# Fitting a Minibinder to Ribosomal Protein bS16

Our starting design is a 68-residue minibinder whose four helices sit against bacterial small ribosomal subunit protein bS16. All structures and outcomes here are computed predictions, unverified by experiment.

Target: MERIRLQRFGRCHQPFYAIVVANKKSKRDGKCIERLGYYNPFAAGSEKTINLNIERYQYWFEKGAQPSDKAKYLFKLAKKTLRTENESQ

Starting design: SAALARRRDRAMDALSDKEMDVMNKVAKENGGRARAAMRSAKRLYSSPLLIRVIRLMAMMMGEEVDDD

Predicted complex (target, then binder):
Amino acid sequence: MERIRLQRFGRCHQPFYAIVVANKKSKRDGKCIERLGYYNPFAAGSEKTINLNIERYQYWFEKGAQPSDKAKYLFKLAKKTLRTENESQ
Amino acid sequence: SAALARRRDRAMDALSDKEMDVMNKVAKENGGRARAAMRSAKRLYSSPLLIRVIRLMAMMMGEEVDDD
Repeated sequence: MERIRLQRFGRCHQPFYAIVVANKKSKRDGKCIERLGYYNPFAAGSEKTINLNIERYQYWFEKGAQPSDKAKYLFKLAKKTLRTENESQ
Repeated sequence: SAALARRRDRAMDALSDKEMDVMNKVAKENGGRARAAMRSAKRLYSSPLLIRVIRLMAMMMGEEVDDD
């Protein structure tokens, strides 16, 4: 059974998270099925705090992937951020 | 260390949506600097839940906070 969760990603001094679809039994640092985006709470300069492929998230959700509470939160945040960016164009 | 990384991940999972909103807002207002964000949060918000958010911010930057 697939899950949508946050996977710790980054190198020294860049603590941010990938939003991924992974099998329930996957190892923490193992392979993911698909990377949906990322979340960087301490984005600096021109970096984005959140980048999520909304369509791929919904696709996996409709196929029965279980999102964690944080994945659900970040999905909502990404939709809000995307709306703001579209209005700025 | 791996133990610190697990503590940070558990602390992240424990935050409510409201706490996440506060963390993101304060981090943006302070250009992603955890210590500046902690000081700003203490001034602007009088909520005991801010302590949990501030501790998580410090853990994410590799700092240990001894407030609690």

The binder's helix 1 meets target Tyr17, helix 2 lies along target Tyr39, Lys70 and Tyr73, and helices 2, 3 and 4 gather around Phe42 in a target loop. Each candidate is made from, and compared with, the best design so far: the template.

## Candidate 1

Problem: Binder Arg8 lies near the target's own Arg8, Met20 rests on target Tyr39, Lys70 and Tyr73, and Ala27 meets target Phe42. Does p.Arg8Asp/p.Met20Trp/p.Ala27Ile leave binding better or worse?

Solution: Worse, by prediction, with no reliable pose. The larger side chains may crowd helix 2's contact face.

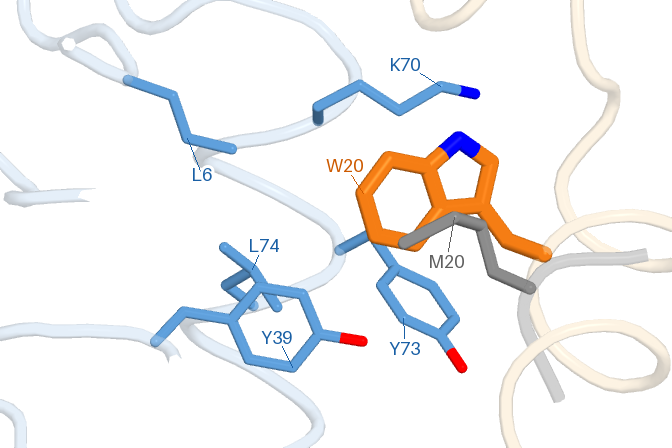
The p.Met20Trp site, old side chain gray and new orange, with target residues including Tyr39, Lys70 and Tyr73 in blue. Here and below, any dashes link polar atoms that lie close in one sampled model; some don't hold up in repeat predictions, and the text doesn't count them.

## Candidate 2

Problem: Binder Arg8 and Met20 change again, alongside Gly31, a loop residue grazing target Ala43 and Ala44. True or false: p.Arg8Tyr/p.Met20Asp/p.Gly31Leu costs binding.

Solution: True; predicted binding falls sharply, and the pose is uncertain. Burying a charge in methionine's place is one plausible cause.

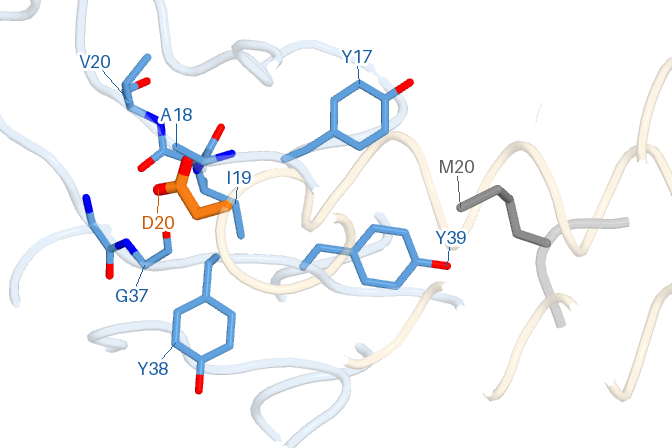
The p.Met20Asp site, overlaid on the template's pose, with target Tyr17, Tyr38 and Tyr39.

## Candidate 3

Problem: Binder Lys18, in helix 2, has no lasting target contact. Does p.Lys18Glu enhance binding?

Solution: No, predicted binding is essentially unaltered. Glutamate finds no partner either, and although binder Asp13 loses its backbone hydrogen bond to target Lys70, either charge seems tolerated. The template stays.

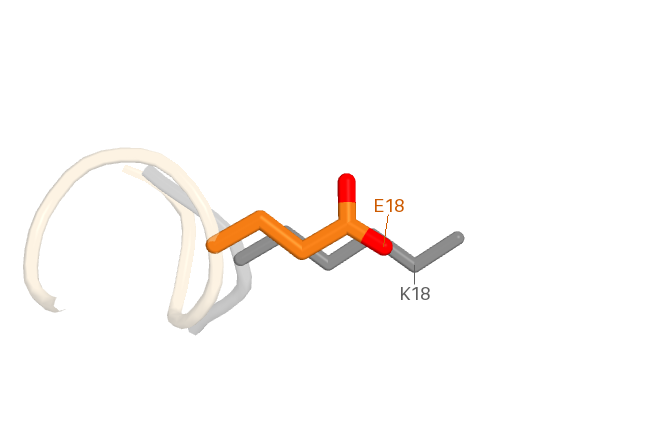
The p.Lys18Glu site, with no target residue close enough to draw.

## Candidate 4

Problem: Binder Lys28, in helix 2, has no steady partner, while Gly31 brushes target Ala43 and Ala44. What does p.Lys28Glu/p.Gly31Ser do to the complex?

Solution: It is predicted to weaken it. No dependable pose shows why, though the binder's loop may need glycine's backbone freedom.

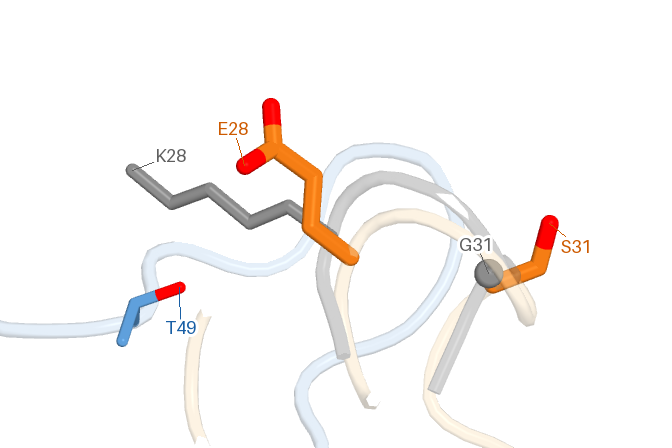
The p.Lys28Glu/p.Gly31Ser sites with target Thr49.

## Candidate 5

Problem: Binder Ala2 sits early in helix 1, off the interface. How should p.Ala2Ser rank against the template?

Solution: Level in predicted binding, probably because serine also stays clear of the target. The template is unchanged.

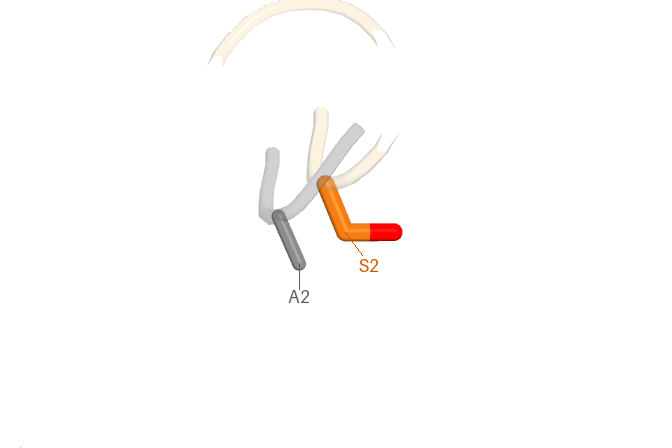
The p.Ala2Ser site, the old binder overlaid on the new pose, with no target residue nearby.

## Candidate 6

Problem: Binder Asp9, in helix 1, hydrogen-bonds to target Tyr17. Tell me whether p.Asp9Phe makes binding better or worse.

Solution: Neither; modelled binding looks about equal. The ring lies against target Arg8 and Arg28, while binder Met12 and Met60 gain contacts. New packing may merely offset the lost hydrogen bond. We keep the template.

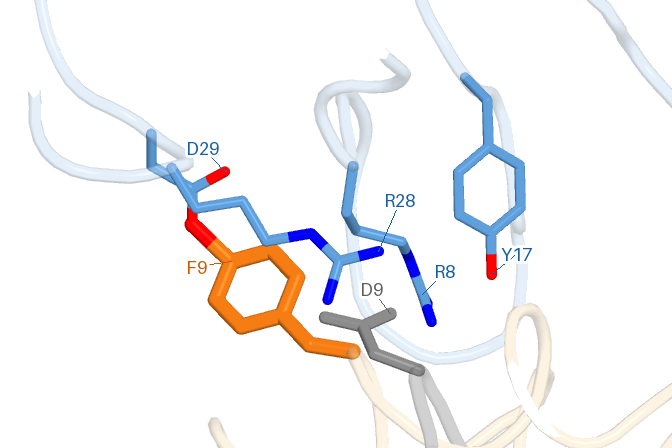
The p.Asp9Phe site with target Arg8, Tyr17 and Arg28.

## Candidate 7

Problem: Binder Asp17 in helix 2 leans on target Tyr73, Gly31 skims target Ala43 and Ala44, and Met60 in helix 4 meets target Pro41 and Phe42. True or false: p.Asp17Trp/p.Gly31Val/p.Met60Leu sacrifices binding.

Solution: True; the predicted loss is large, leaving no trustworthy pose. Every candidate replacing Gly31 has suffered, though none changes it alone.

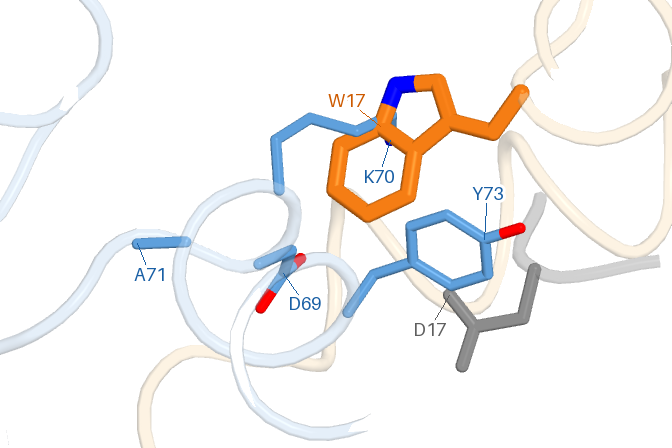
The p.Asp17Trp site, overlaid on the template's pose, with target Asp69, Lys70 and Tyr73.

## Candidate 8

Problem: Binder Met38, in helix 3, makes no stable target contact. Is binding enhanced by p.Met38Tyr?

Solution: Yes, predicted binding is enhanced, and this becomes the template. Tyrosine makes no stable contact either, so direct contacts do not explain the gain.

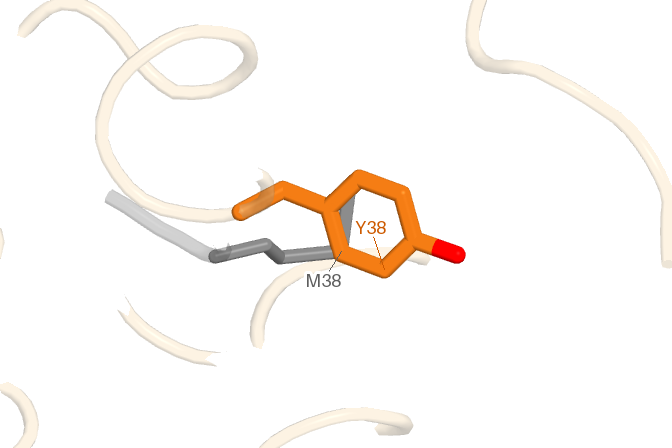
The p.Met38Tyr site, with no target residue in range.

## Candidate 9

Problem: In this template, binder Arg8 and Asp9 both hydrogen-bond to target Tyr17. The arginine remains near target Arg8, with which the aspartate forms a salt bridge while also touching target Arg28. Binder Ala2 remains free. What does p.Ala2Ser/p.Arg8Ala/p.Asp9Phe do to the complex?

Solution: It strengthens the modelled complex greatly, and all three mutations carry forward. Binder Phe9 nestles against target Leu6, Arg8, Tyr17 and Arg28; Ser2 and Ala8 have no steady partners, and binder Asp13 loses a salt bridge to target Arg28. The serine and phenylalanine were each neutral on the earlier template, so removing arginine's repulsion may let the ring's packing pay off, although binder Tyr38 could also contribute.

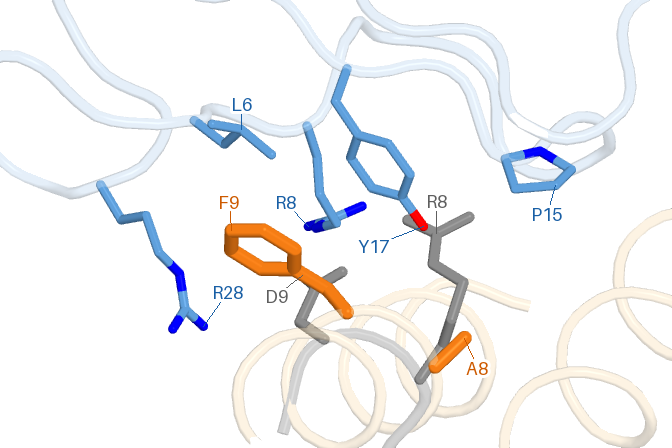
The p.Arg8Ala/p.Asp9Phe sites with target Leu6, Arg8, Tyr17 and Arg28.

## Candidate 10

Problem: Binder Met12 in helix 1 touches target Tyr17 and Tyr39. In helix 4, Met57 spans target Pro15, Tyr17, Pro41 and Phe42, and Met60 shares Pro15. Where does p.Met12Phe/p.Met57Ile/p.Met60Leu rank?

Solution: Below the template in predicted binding. Binder Phe12 adds target Leu6 and Lys70, but Ile57 loses target Tyr17 and Pro41, and Leu60 makes only glancing contact. Branched side chains may lack methionine's reach.

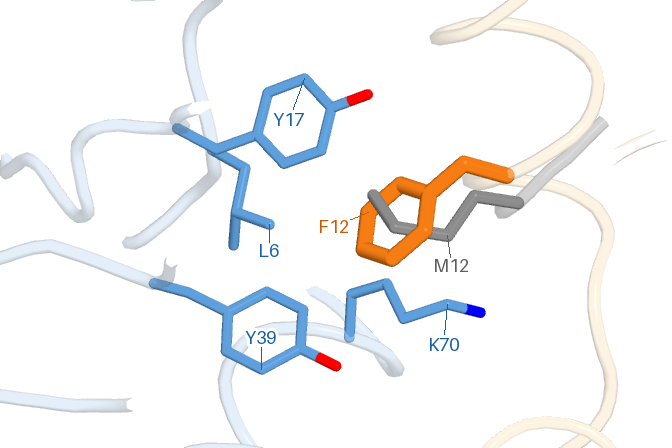
The p.Met12Phe site with target Leu6, Tyr17, Tyr39 and Lys70.

## Candidate 11

Problem: Binder Ala5 in helix 1 grazes target Arg8, while Met57 fills the patch just described. Is binding better or worse with p.Ala5Met/p.Met57Gln?

Solution: Far worse, by prediction. Binder Met5 reaches target Arg11, but Gln57 retains only target Phe42. A polar amide probably suits this hydrophobic patch poorly.

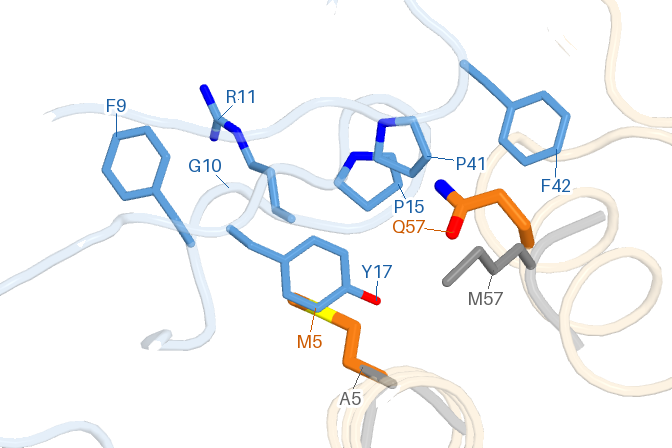
The p.Ala5Met/p.Met57Gln sites with target Arg11, Pro15, Tyr17, Pro41 and Phe42.

## Candidate 12

Problem: Binder Asn24 in helix 2 hydrogen-bonds to target Tyr39 and Tyr73, Ala27 abuts target Phe42, and Met61 in helix 4 covers target Gln14, Pro15 and Phe42. True or false: p.Asn24Trp/p.Ala27Leu/p.Met61Trp costs binding.

Solution: True; much predicted binding is lost, and no convincing pose emerges. The added bulk may overfill the interface and disrupt those hydrogen bonds.

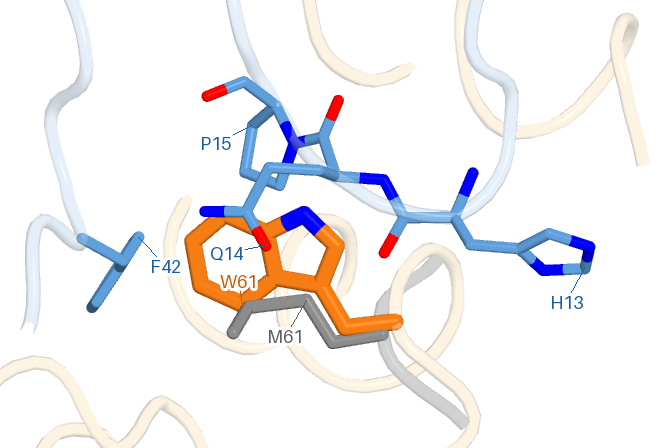
The p.Met61Trp site, overlaid on the template's pose, with target Gln14, Pro15 and Phe42.

## Candidate 13

Problem: Binder Met60 rests on target Pro15. Does p.Met60Phe enhance binding?

Solution: No, computed binding is diminished. The new residue contacts target His13, Gln14 and Pro15, with a backbone hydrogen bond to His13. However, binder Met12 leaves target Tyr39, and binder Asp17 loses its salt bridge to target Lys76. The rigid ring may gain local contact by shifting the binder elsewhere.

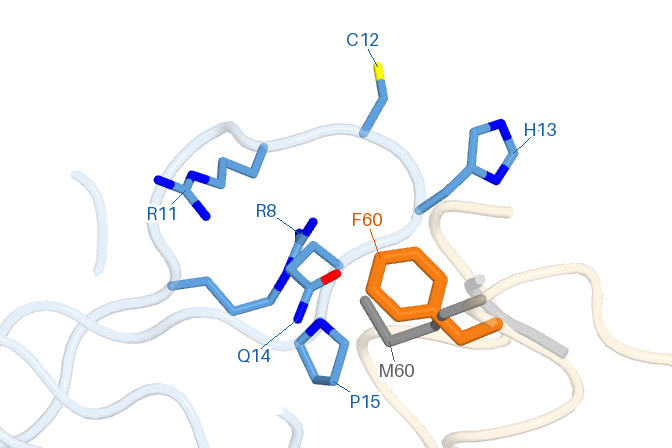
The p.Met60Phe site with target His13, Gln14 and Pro15.

## Candidate 14

Problem: Binder Met60 and Met61 share target Pro15, with Met61 also reaching target Gln14 and Phe42. What does p.Met60Asp/p.Met61Ala do to the complex?

Solution: It weakens the predicted complex. Binder Asp60 forms a salt bridge with target Arg8, but Ala61 merely brushes target His13. Binder Phe9 and Met12 lose target Arg8 and Tyr39, respectively. The charge pair apparently cannot repay the lost packing.

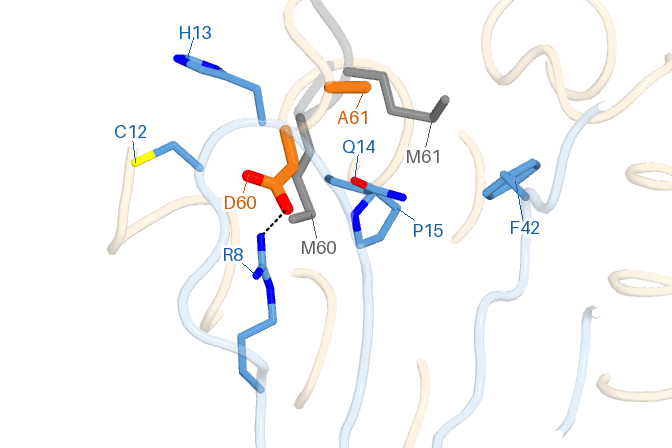
The p.Met60Asp/p.Met61Ala sites with target Arg8, His13, Pro15 and Phe42.

## Candidate 15

Problem: Binder Arg6 in helix 1 skims target Arg8; Phe9 contacts target Leu6, Arg8, Tyr17 and Arg28; Met61 covers target Gln14, Pro15 and Phe42. How should p.Arg6Tyr/p.Phe9Tyr/p.Met61Gln rank?

Solution: Far below the template in predicted binding. Binder Tyr6 and Gln61 scarcely reach the target, and Tyr9 loses target Leu6 and Arg28. Added polarity at two hydrophobic positions is a likely cause.

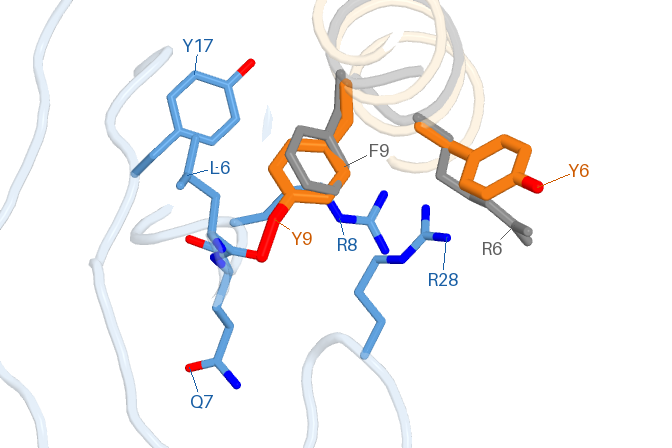
The p.Arg6Tyr/p.Phe9Tyr sites with target Leu6, Arg8, Tyr17 and Arg28.

## Candidate 16

Problem: Binder Glu19 and Val22, in helix 2, lack persistent target contacts. Tell me whether p.Glu19Asp/p.Val22Arg binds better or worse.

Solution: Better, by prediction, and both mutations enter the template. Neither new residue engages the target, and binder Asp17 loses its salt bridge to target Lys76, so the contacts leave this gain unexplained.

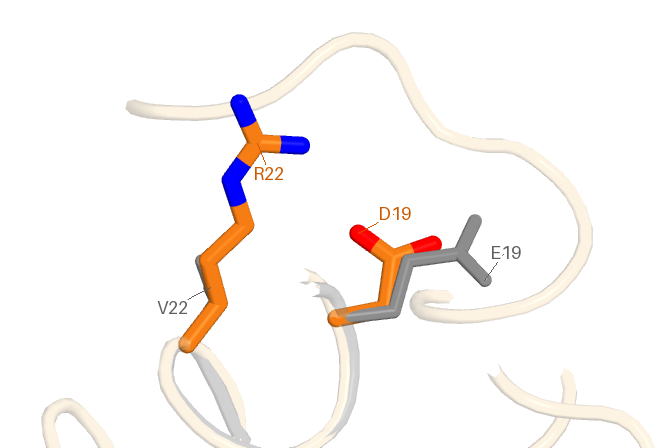
The p.Glu19Asp/p.Val22Arg sites, with no target residue nearby.

## Candidate 17

Problem: Binder Phe9 now rests on target Leu6, Arg8 and Tyr17, while Ala27 and helix 3's Ala34 meet target Phe42. True or false: p.Phe9Trp/p.Ala27Thr/p.Ala34Val costs binding.

Solution: True; expected binding drops steeply. Yet the packing partners remain, binder Trp9 adds target Arg28, and Thr27 hydrogen-bonds to the backbone of target Pro41. Contacts do not explain the loss, though crowding around target Phe42 might.

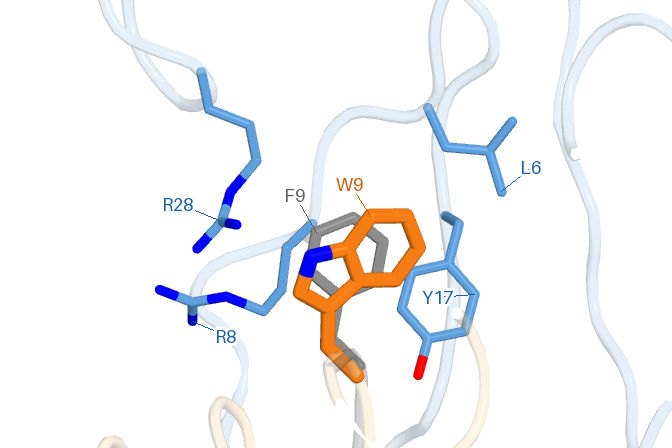
The p.Phe9Trp site with target Leu6, Arg8, Tyr17 and Arg28.

## What this target wants

The best design is candidate 16, predicted to bind far better than the start. It carries p.Ala2Ser/p.Arg8Ala/p.Asp9Phe/p.Glu19Asp/p.Val22Arg/p.Met38Tyr.

Final design: SSALARRAFRAMDALSDKDMDRMNKVAKENGGRARAAYRSAKRLYSSPLLIRVIRLMAMMMGEEVDDD

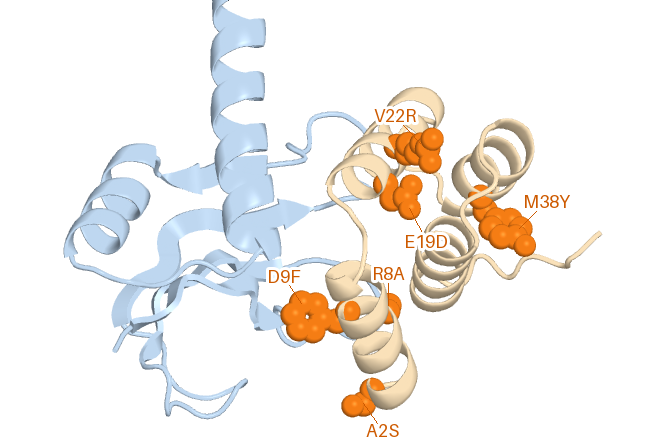
The final complex, target pale blue and binder pale orange, with side chains that differ from the start as orange spheres.

The predictions favor a largely hydrophobic binder face: Phe9 against target Leu6, Arg8 and Tyr17, with a small, uncharged neighbor at position 8, and flexible methionines at 12, 57, 60 and 61 over the target's prolines and aromatic rings. On helix 2, they favor keeping Met20 for packing and Asp21 and Asn24 for hydrogen bonds around target Tyr39 and Tyr73. Off the interface, binder Tyr38 and the Asp19 and Arg22 pair help for unclear reasons.

They disfavor phenylalanine at binder position 60, polar replacements for the interface methionines, extra bulk at 20, 24, 27 and 34, and replacing Gly31. Only the first warning rests on a single mutation; the others are inferred from combinations.